# Designing a nanobody against a pyruvate kinase C-terminal domain protein

The target was a pyruvate kinase C-terminal domain-containing protein from Bacteroidota.

Target sequence: MGKYPVRVIESMQKIIAEVEKQEVIYHREHPPVLKTQTFISDSICYNACIMAEQAGVSAIISMTNSGYTAFKLSSHRPKANIFIFTDNRSLLTSLNLLWGVRGFYYNKYESTDQTIADLSERLKNEGLVKEDDLVINIASMPMKERGRTNMLKLSQIS

Starting nanobody, numbered sequentially along its chain: QVQLVESGGGLVQAGGSLRLSCAASGFNRSILEMGWYRQAPGKEREFVAAIFLFFFITYYADSVKGRFTISRDNAKNTVYLQMNSLKPEDTAVYYCAVDDDPDDEFGDSTEYWGQGTQVTVSS

Computed backbone of the complex, before any changes:
Amino acid sequence: MGKYPVRVIESMQKIIAEVEKQEVIYHREHPPVLKTQTFISDSICYNACIMAEQAGVSAIISMTNSGYTAFKLSSHRPKANIFIFTDNRSLLTSLNLLWGVRGFYYNKYESTDQTIADLSERLKNEGLVKEDDLVINIASMPMKERGRTNMLKLSQIS
Amino acid sequence: QVQLVESGGGLVQAGGSLRLSCAASGFNRSILEMGWYRQAPGKEREFVAAIFLFFFITYYADSVKGRFTISRDNAKNTVYLQMNSLKPEDTAVYYCAVDDDPDDEFGDSTEYWGQGTQVTVSS
Repeated sequence: MGKYPVRVIESMQKIIAEVEKQEVIYHREHPPVLKTQTFISDSICYNACIMAEQAGVSAIISMTNSGYTAFKLSSHRPKANIFIFTDNRSLLTSLNLLWGVRGFYYNKYESTDQTIADLSERLKNEGLVKEDDLVINIASMPMKERGRTNMLKLSQIS
Repeated sequence: QVQLVESGGGLVQAGGSLRLSCAASGFNRSILEMGWYRQAPGKEREFVAAIFLFFFITYYADSVKGRFTISRDNAKNTVYLQMNSLKPEDTAVYYCAVDDDPDDEFGDSTEYWGQGTQVTVSS
């Protein structure tokens, strides 16, 4: 960090102490709108929340630097925990102030399967998921290409 | 072309109020965060207040908490800083800052700054 992007560091340090919380009431009666540029990502987020309820998953796990994706996922208010891994520090700050959402810093970029395994192991080691839990992973695939969320994977923690 | 236009600065007596505005235009991506920083002569630029636009979360520096309120115009990409109970130590150039939101899951936010508006609080 150079001396001129002090804003990011200072914001992260101060948000823990200084937040005024505003809640947004949201309902699941707003399914994705066809022919939008975000339709695929919106559909994945919407249907991940439906599947999480139906399958009784303990967690929805997302790797995203996008506030839009984080908002679309969290706005459906799923009962499952939402765990978001990101290297966008501004987003990470806001995530840790939301109910039902926990943000984690992550900057290791690997294959989709290796990343999913790494995130699952980290969450298991922190006691946030358990062996045999069902979880949903959402991501942009392939992870090395730029794009919005287009993948949903239902998995069992091993 | 991205533009951030601050307005509302000026001279005010201690104990008075001012309302700053920052109008954002020309963005091709959504805005993640808008905020205010200030720089007094001979000092480093310091954080004042910010709002995360997706989550409607506001936050403030300790020195302004309870006196300043950041808010948003729902109809515009405009953010306001209501500054009440102003003190001489609030004298500074106030800058609007914006982080945009990446349009893919692995992108970076880009940081933008306005040219600043002077606030002077006299005794």

Every structure and binding outcome here was predicted from a modeled interface, not measured.

## Step 1: G107W

G107W made predicted affinity fall sharply. The backbone of binder Gly107, in CDR3, had hydrogen-bonded to target Asn65, and with tryptophan the model found no reliable binding position. The loop may have needed glycine's small size or backbone freedom. The starting design remained the template, the best design so far.

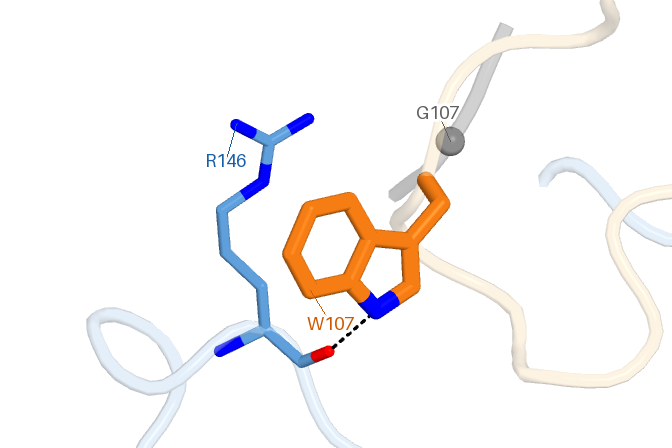
G107W near target Arg146, with the old side chain gray, the new one orange and target residues blue. Here and below, any dashes link polar atoms that lie close in one sampled model; the text goes by what most predictions agree on, which may be fewer bonds.

## Step 2: E33Y+D101N

With E33Y+D101N, the binder was much less likely to bind, by the model. Its Glu33, in CDR1, had only grazed target Ser90, while its Asp101, in CDR3, had hydrogen-bonded to target Ser66 and the backbone of Gly67 and Tyr68. Backbone NH groups often favor a carboxylate over a neutral amide, but the variant's placement was uncertain and either substitution could have been responsible.

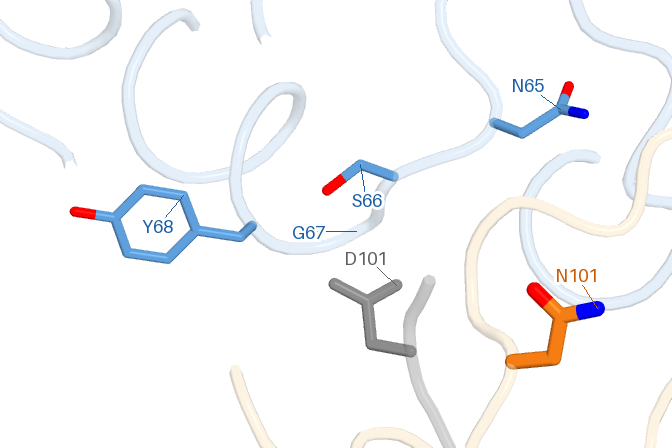
D101N laid onto the template's pose, beside target Asn65, Ser66, Gly67 and Tyr68.

## Step 3: F54Q+F106H

F54Q+F106H brought a steep fall in predicted affinity. Binder Phe54, in CDR2, had rested against target Gly67, Tyr68 and Phe71, and binder Phe106, in CDR3, against target Met63, Tyr109, Ser140 and Met143. No convincing complex emerged. More polar side chains plausibly suited these largely hydrophobic patches less well, though the two effects were not separated.

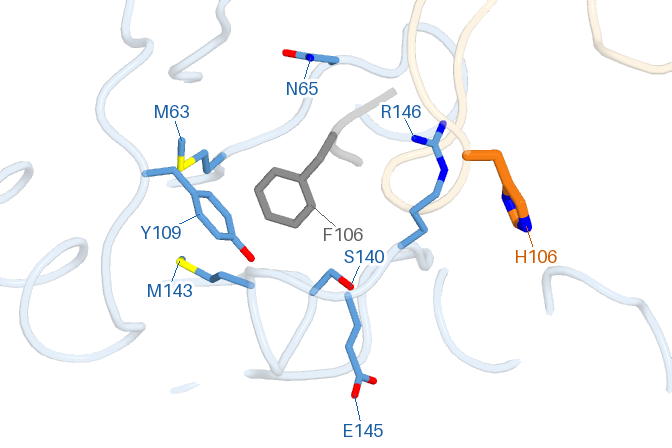
F106H overlaid on the template's pose, among target residues including Met63, Tyr109, Ser140 and Met143.

## Step 4: E105D

After E105D, predicted affinity rose. Binder Glu105, in CDR3, had hydrogen-bonded to target Thr64, Thr69 and Thr149, with backbone-to-backbone bonds to Asn65 and Gly147. Aspartate kept these except the bond to Thr69 and added one to the backbone of target Ser140, while binder Phe106 lost contact with target Met63. Carrying the same charge on a shorter, less flexible side chain may have fitted this threonine-rich site better. This variant became the template.

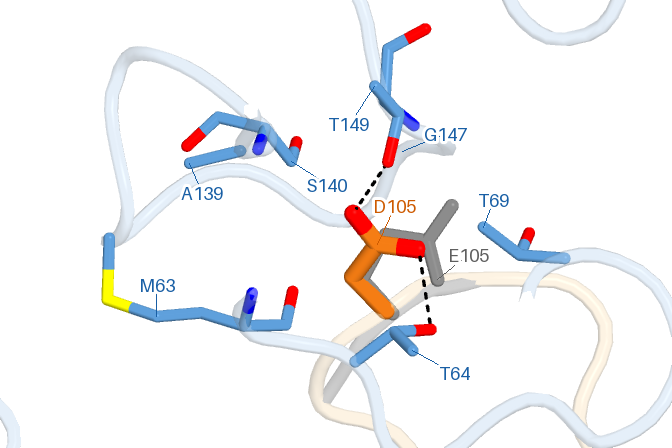
E105D with nearby target residues, including Thr64, Thr69, Ser140 and Thr149.

## Step 5: F55W+F106M

F55W+F106M made the design more likely to bind, by the model. Binder Phe55, in CDR2, had contacted target Ala70, Phe71, Ser94 and Leu98. Tryptophan retained these, reached Leu91 and Leu95, and hydrogen-bonded to target Ser74. Binder Met106 touched only target Met143, where phenylalanine had also met Tyr109 and Ser140.

Elsewhere, binder Glu33 and Asp105 gained hydrogen bonds to target Ser90 and Thr69, respectively, and binder Tyr59 reached target Met12. Binder Asp101 lost its bond to target Ser66. A larger ring with an NH donor seemed well suited to this helical surface, but neither substitution was tested alone. Both entered the template.

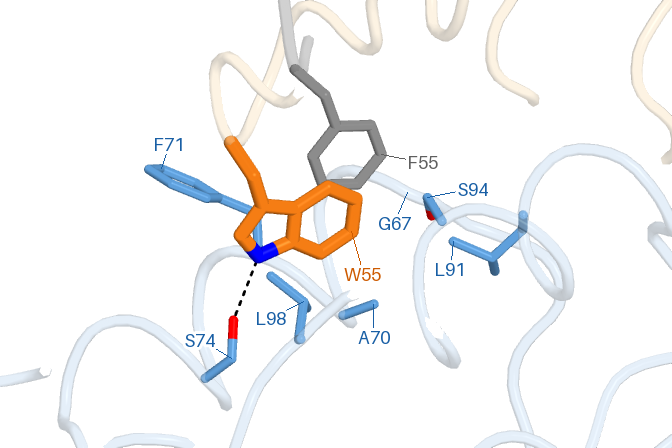
F55W among target Gly67, Ala70, Phe71, Ser74, Leu91, Ser94 and Leu98.

## Step 6: F52L+P102R

With F52L+P102R, predicted affinity fell far below the template's. Binder Phe52, in CDR2, had lain against target Thr93, Ser94 and Leu97, and binder Pro102, in CDR3, against target Asn65 and Ser66. The model could not place the variant confidently. Losing the aromatic face, the proline's rigidity or both could have been the cause.

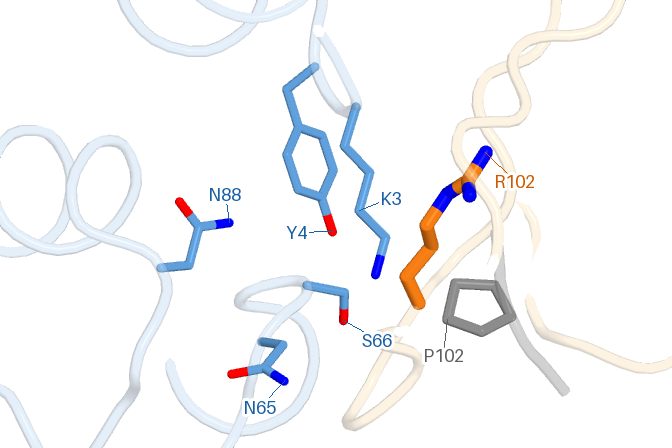
P102R with target Lys3, Tyr4, Asn65, Ser66 and Asn88.

## Step 7: F52N

F52N left the nanobody far less likely to bind, by the model, and without a dependable pose. Asparagine, small and polar, probably could not replace the ring's broad contact with the target helix bearing Thr93, Ser94 and Leu97.

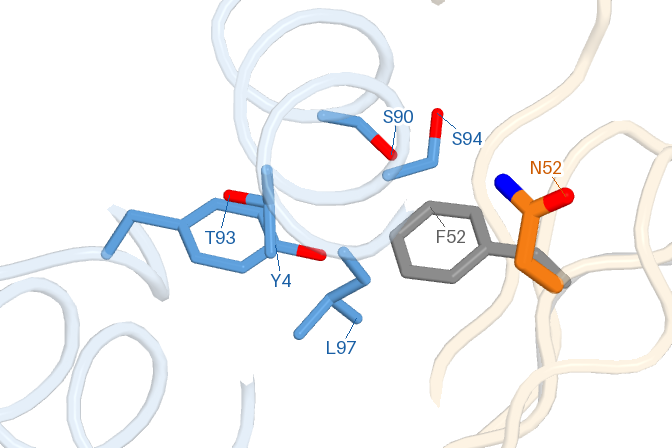
F52N laid onto the template's pose, near target Tyr4, Ser90, Thr93, Ser94 and Leu97.

## Step 8: E33Y+W55F

E33Y+W55F caused a large fall in predicted affinity. In this template, binder Glu33 had formed a salt bridge with target Lys3 and hydrogen bonds with Tyr4 and Ser90. Tyrosine removed its charge, while reverting binder Trp55 removed the larger ring and its bond to target Ser74. Either loss might have mattered, and no trustworthy structure was available to distinguish them.

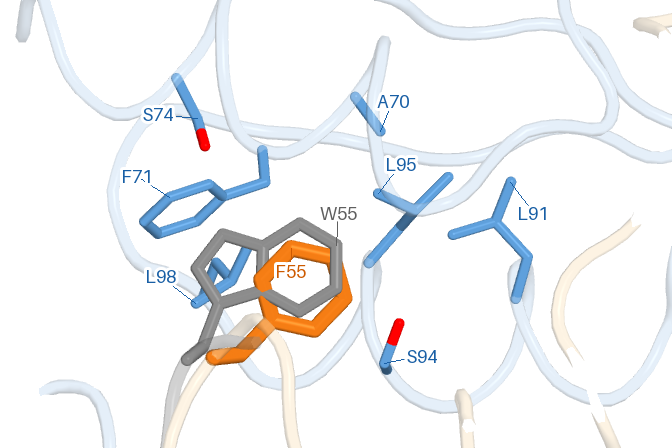
W55F overlaid on the template's pose, with target residues including Phe71, Ser74, Leu91 and Leu95.

## Step 9: S109K

After S109K, binding was much less likely, by the model. Binder Ser109, in CDR3, had hydrogen-bonded to target Asn88, whereas lysine merely leaned against it. The nanobody shifted, so that its Tyr59 lost target Ile15, and its Glu111 and Trp113 lost target Lys3. A long, charged side chain apparently fitted poorly where a short hydroxyl had served.

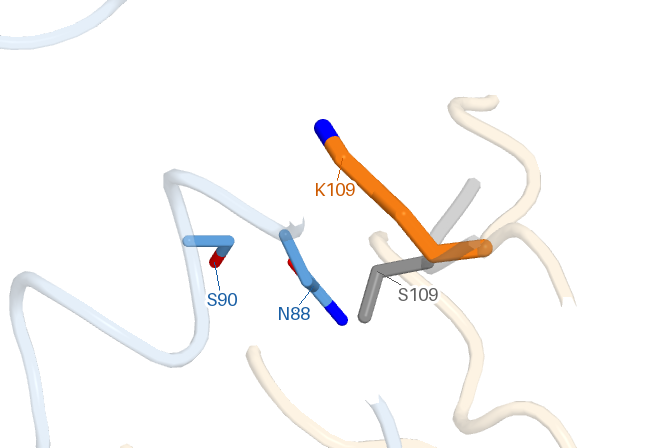
S109K beside target Asn88 and Ser90.

## Step 10: F52P+D103Y

Predicted affinity for F52P+D103Y fell steeply. Proline removed the binder's ring from target Thr93, Ser94 and Leu97 and may have distorted CDR2. Binder Asp103, in CDR3, had bonded to target Arg148 through its backbone, so the contacts said little about its side chain. The complex was unresolved, as was each substitution's share.

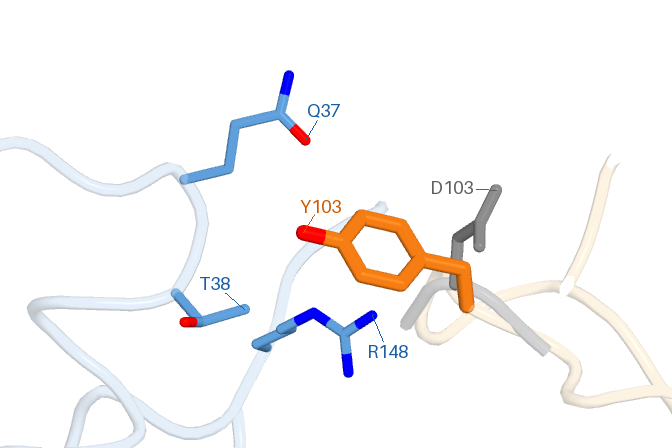
D103Y laid onto the template's pose, near target Gln37, Thr38 and Arg148.

## Step 11: F52Y

F52Y made the binder much less likely to bind, by the model, and its position became uncertain. Tyrosine preserved the ring that had met target Thr93, Ser94 and Leu97, so aromaticity alone was insufficient. Perhaps a hydroxyl at the ring's tip lacked room or a hydrogen-bonding partner.

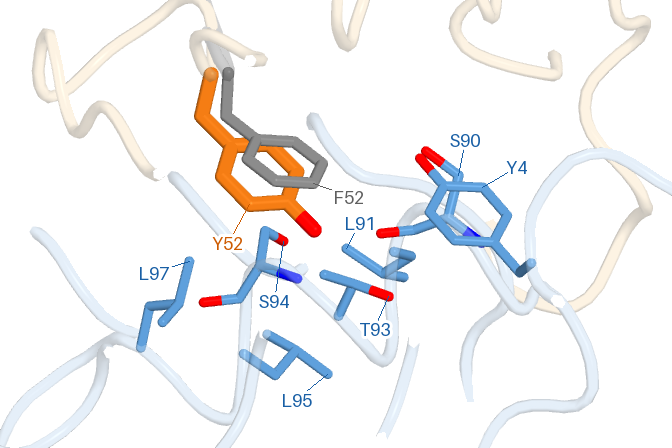
F52Y overlaid on the template's pose, among target residues including Ser90, Thr93, Ser94 and Leu97.

## Step 12: E33Y

With E33Y alone, predicted affinity fell heavily. No credible pose replaced the one in which binder Glu33 had engaged target Lys3, Tyr4 and Ser90. This polar site seemed to prefer a carboxylate to a bulky neutral ring. E33Y could thus have accounted for steps 2 and 8, leaving the effects of D101N and W55F unknown.

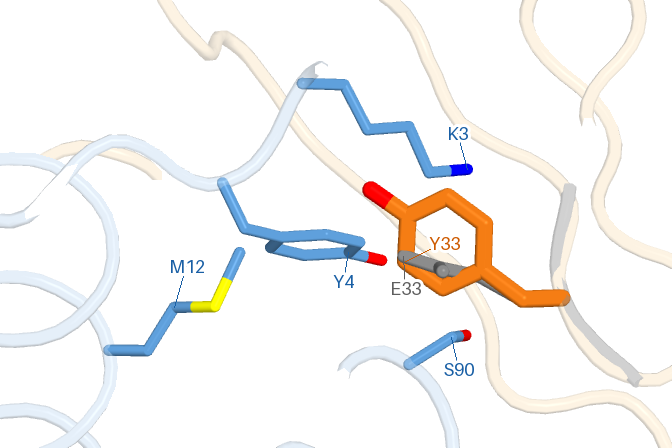
E33Y laid onto the template's pose, with target Lys3, Tyr4, Met12 and Ser90.

## Step 13: F54Y+E111Y

The F54Y+E111Y variant was far less likely to bind, by the model. Binder Phe54 had covered target Gly67, Tyr68 and Phe71, and binder Glu111, in CDR3, had touched target Lys3. The added hydroxyl or the charge lost near lysine might have hurt, but the predicted complex was too uncertain to say.

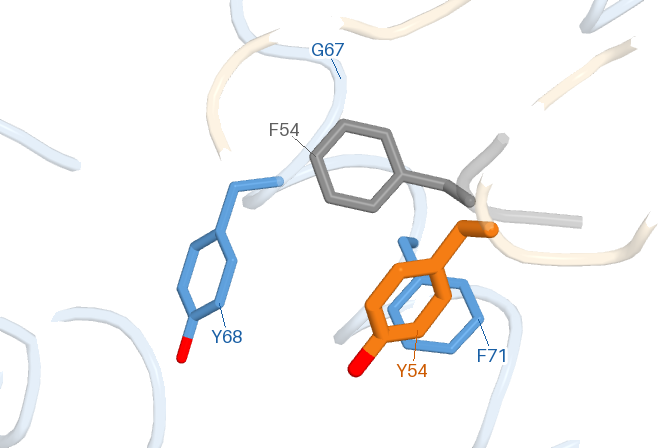
F54Y overlaid on the template's pose, beside target Gly67, Tyr68 and Phe71.

## Step 14: I57F+V98I

I57F+V98I sent predicted affinity sharply down. In CDR2, binder Phe57 kept isoleucine's contacts with target Leu97 and Leu98 and added Val19. In CDR3, binder Val98 had brushed target Lys3, while its replacement made no consistent contact.

Elsewhere, binder Phe52 lost target Thr93, binder Tyr59 lost target Met12, and binder Asp105 lost its bond to target Thr69. Extra bulk at either position may have unsettled the wider interface despite the local gain.

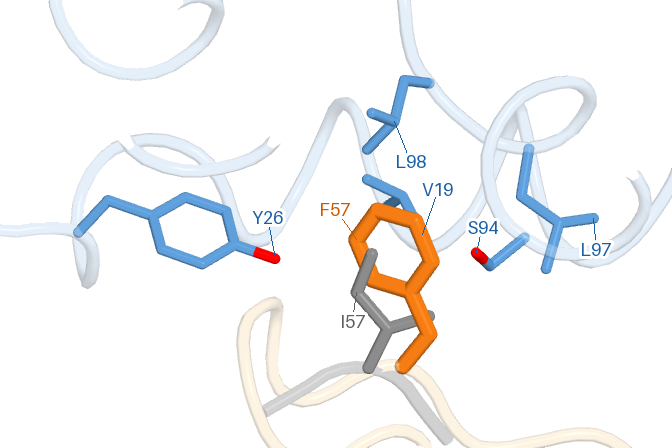
I57F with target Val19, Tyr26, Ser94, Leu97 and Leu98.

## Step 15: L32V+E111D

For L32V+E111D, the model judged binding much less likely and settled on no clear pose. Binder Leu32, in CDR1, had contacted target Ser90 and Leu91, and binder Glu111 had reached target Lys3. Both substitutions shortened a side chain while preserving its chemical class, suggesting that reach or shape mattered at one or both sites.

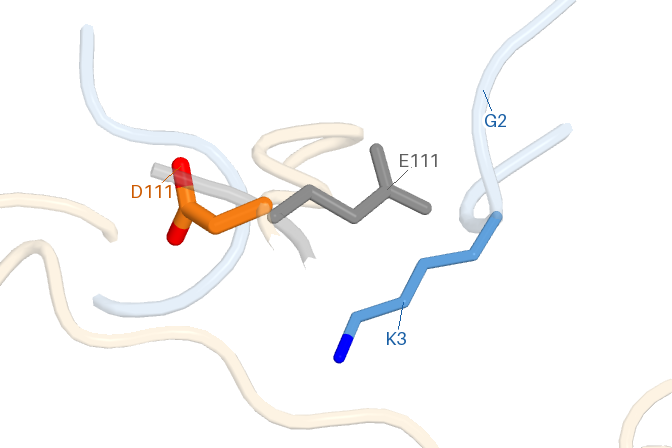
E111D laid onto the template's pose, near target Gly2 and Lys3.

## Step 16: F52W+Y59M

With F52W+Y59M, both in CDR2, predicted affinity rose. Binder Trp52 stayed against target Thr93 and Ser94, gave up Leu97, and hydrogen-bonded to the side chain and backbone of Ser90. Binder Met59 kept tyrosine's contacts with target Thr93 and Leu97 but not Met12 and Ile15. Binder Glu111 and Trp113 lost target Lys3, suggesting those contacts were dispensable.

Tryptophan carries its donor on the side of its ring system, which may have suited this site better than tyrosine's terminal hydroxyl. Its contribution was not isolated, however, and both substitutions joined the template.

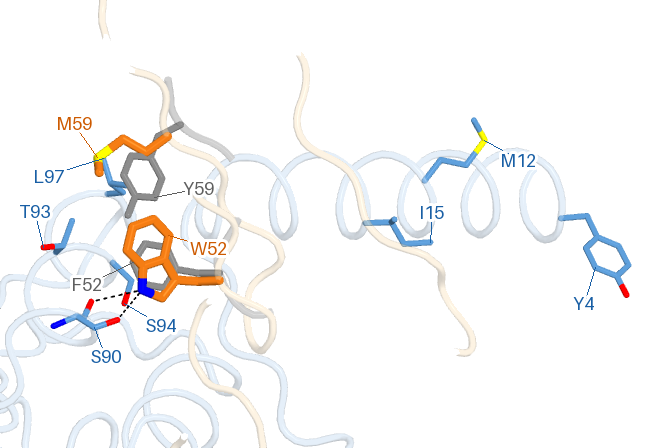
F52W+Y59M among target Tyr4, Met12, Ile15, Ser90, Thr93, Ser94 and Leu97.

## Step 17: L32Y+D103E

L32Y+D103E produced a large fall in predicted affinity. Binder Leu32 had sat against target Ser90 and Leu91, and the backbone of binder Asp103 had bonded to target Arg148. Tyrosine may have crowded the helix, or glutamate altered the loop, but no reliable structure showed which. The template was kept.

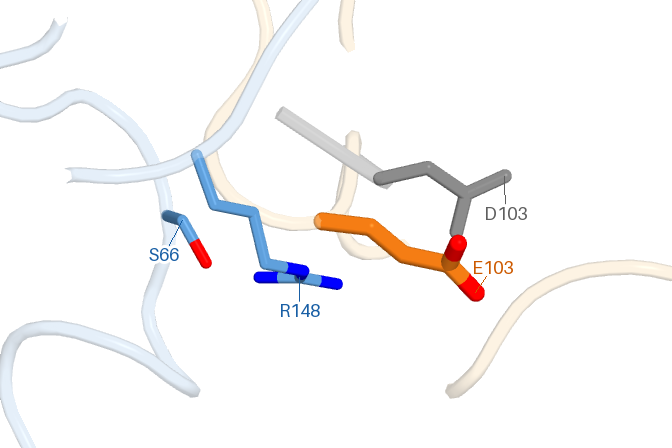
D103E overlaid on the template's pose, with target Ser66 and Arg148.

## What this target wants from a binder

The best design came from step 16 and carried F52W+F55W+Y59M+E105D+F106M. Its interface was confidently modeled, and its predicted affinity was far above the starting design's.

Final sequence: QVQLVESGGGLVQAGGSLRLSCAASGFNRSILEMGWYRQAPGKEREFVAAIWLFWFITMYADSVKGRFTISRDNAKNTVYLQMNSLKPEDTAVYYCAVDDDPDDDMGDSTEYWGQGTQVTVSS

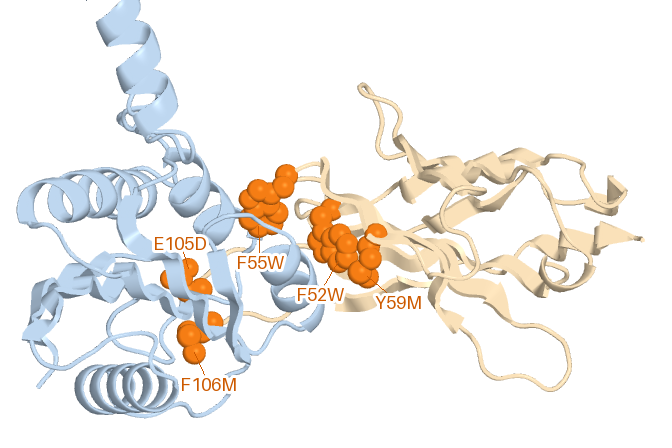
The whole final complex, with the target pale blue, the binder pale orange and side chains that differ from the start as orange spheres.

The predictions favored a hydrophobic CDR2 against the target's helices. Binder Trp52 and Trp55 combined broad rings with hydrogen bonds to target Ser90 and Ser74, supported by binder Phe54, Ile57 and Met59. In CDR1, the favored design kept aliphatic Leu32 and acidic Glu33 beside target Ser90.

Against the target's loops, the predictions favored an acidic CDR3: a short carboxylate at binder position 105 among the target threonines, binder Asp101 against the backbone of target Gly67 and Tyr68, and binder Asp104 paired with target Arg146. Binder Gly107 and Ser109 stayed small, and hydrophobic Met106 ended against target Tyr109.

The clearest things to avoid, by the model, were asparagine or tyrosine at binder position 52, tyrosine at 33, tryptophan at 107 and lysine at 109. More polar residues at 54, a resized side chain at 32 and extra bulk at 57 also looked unfavorable, but were tested only in pairs.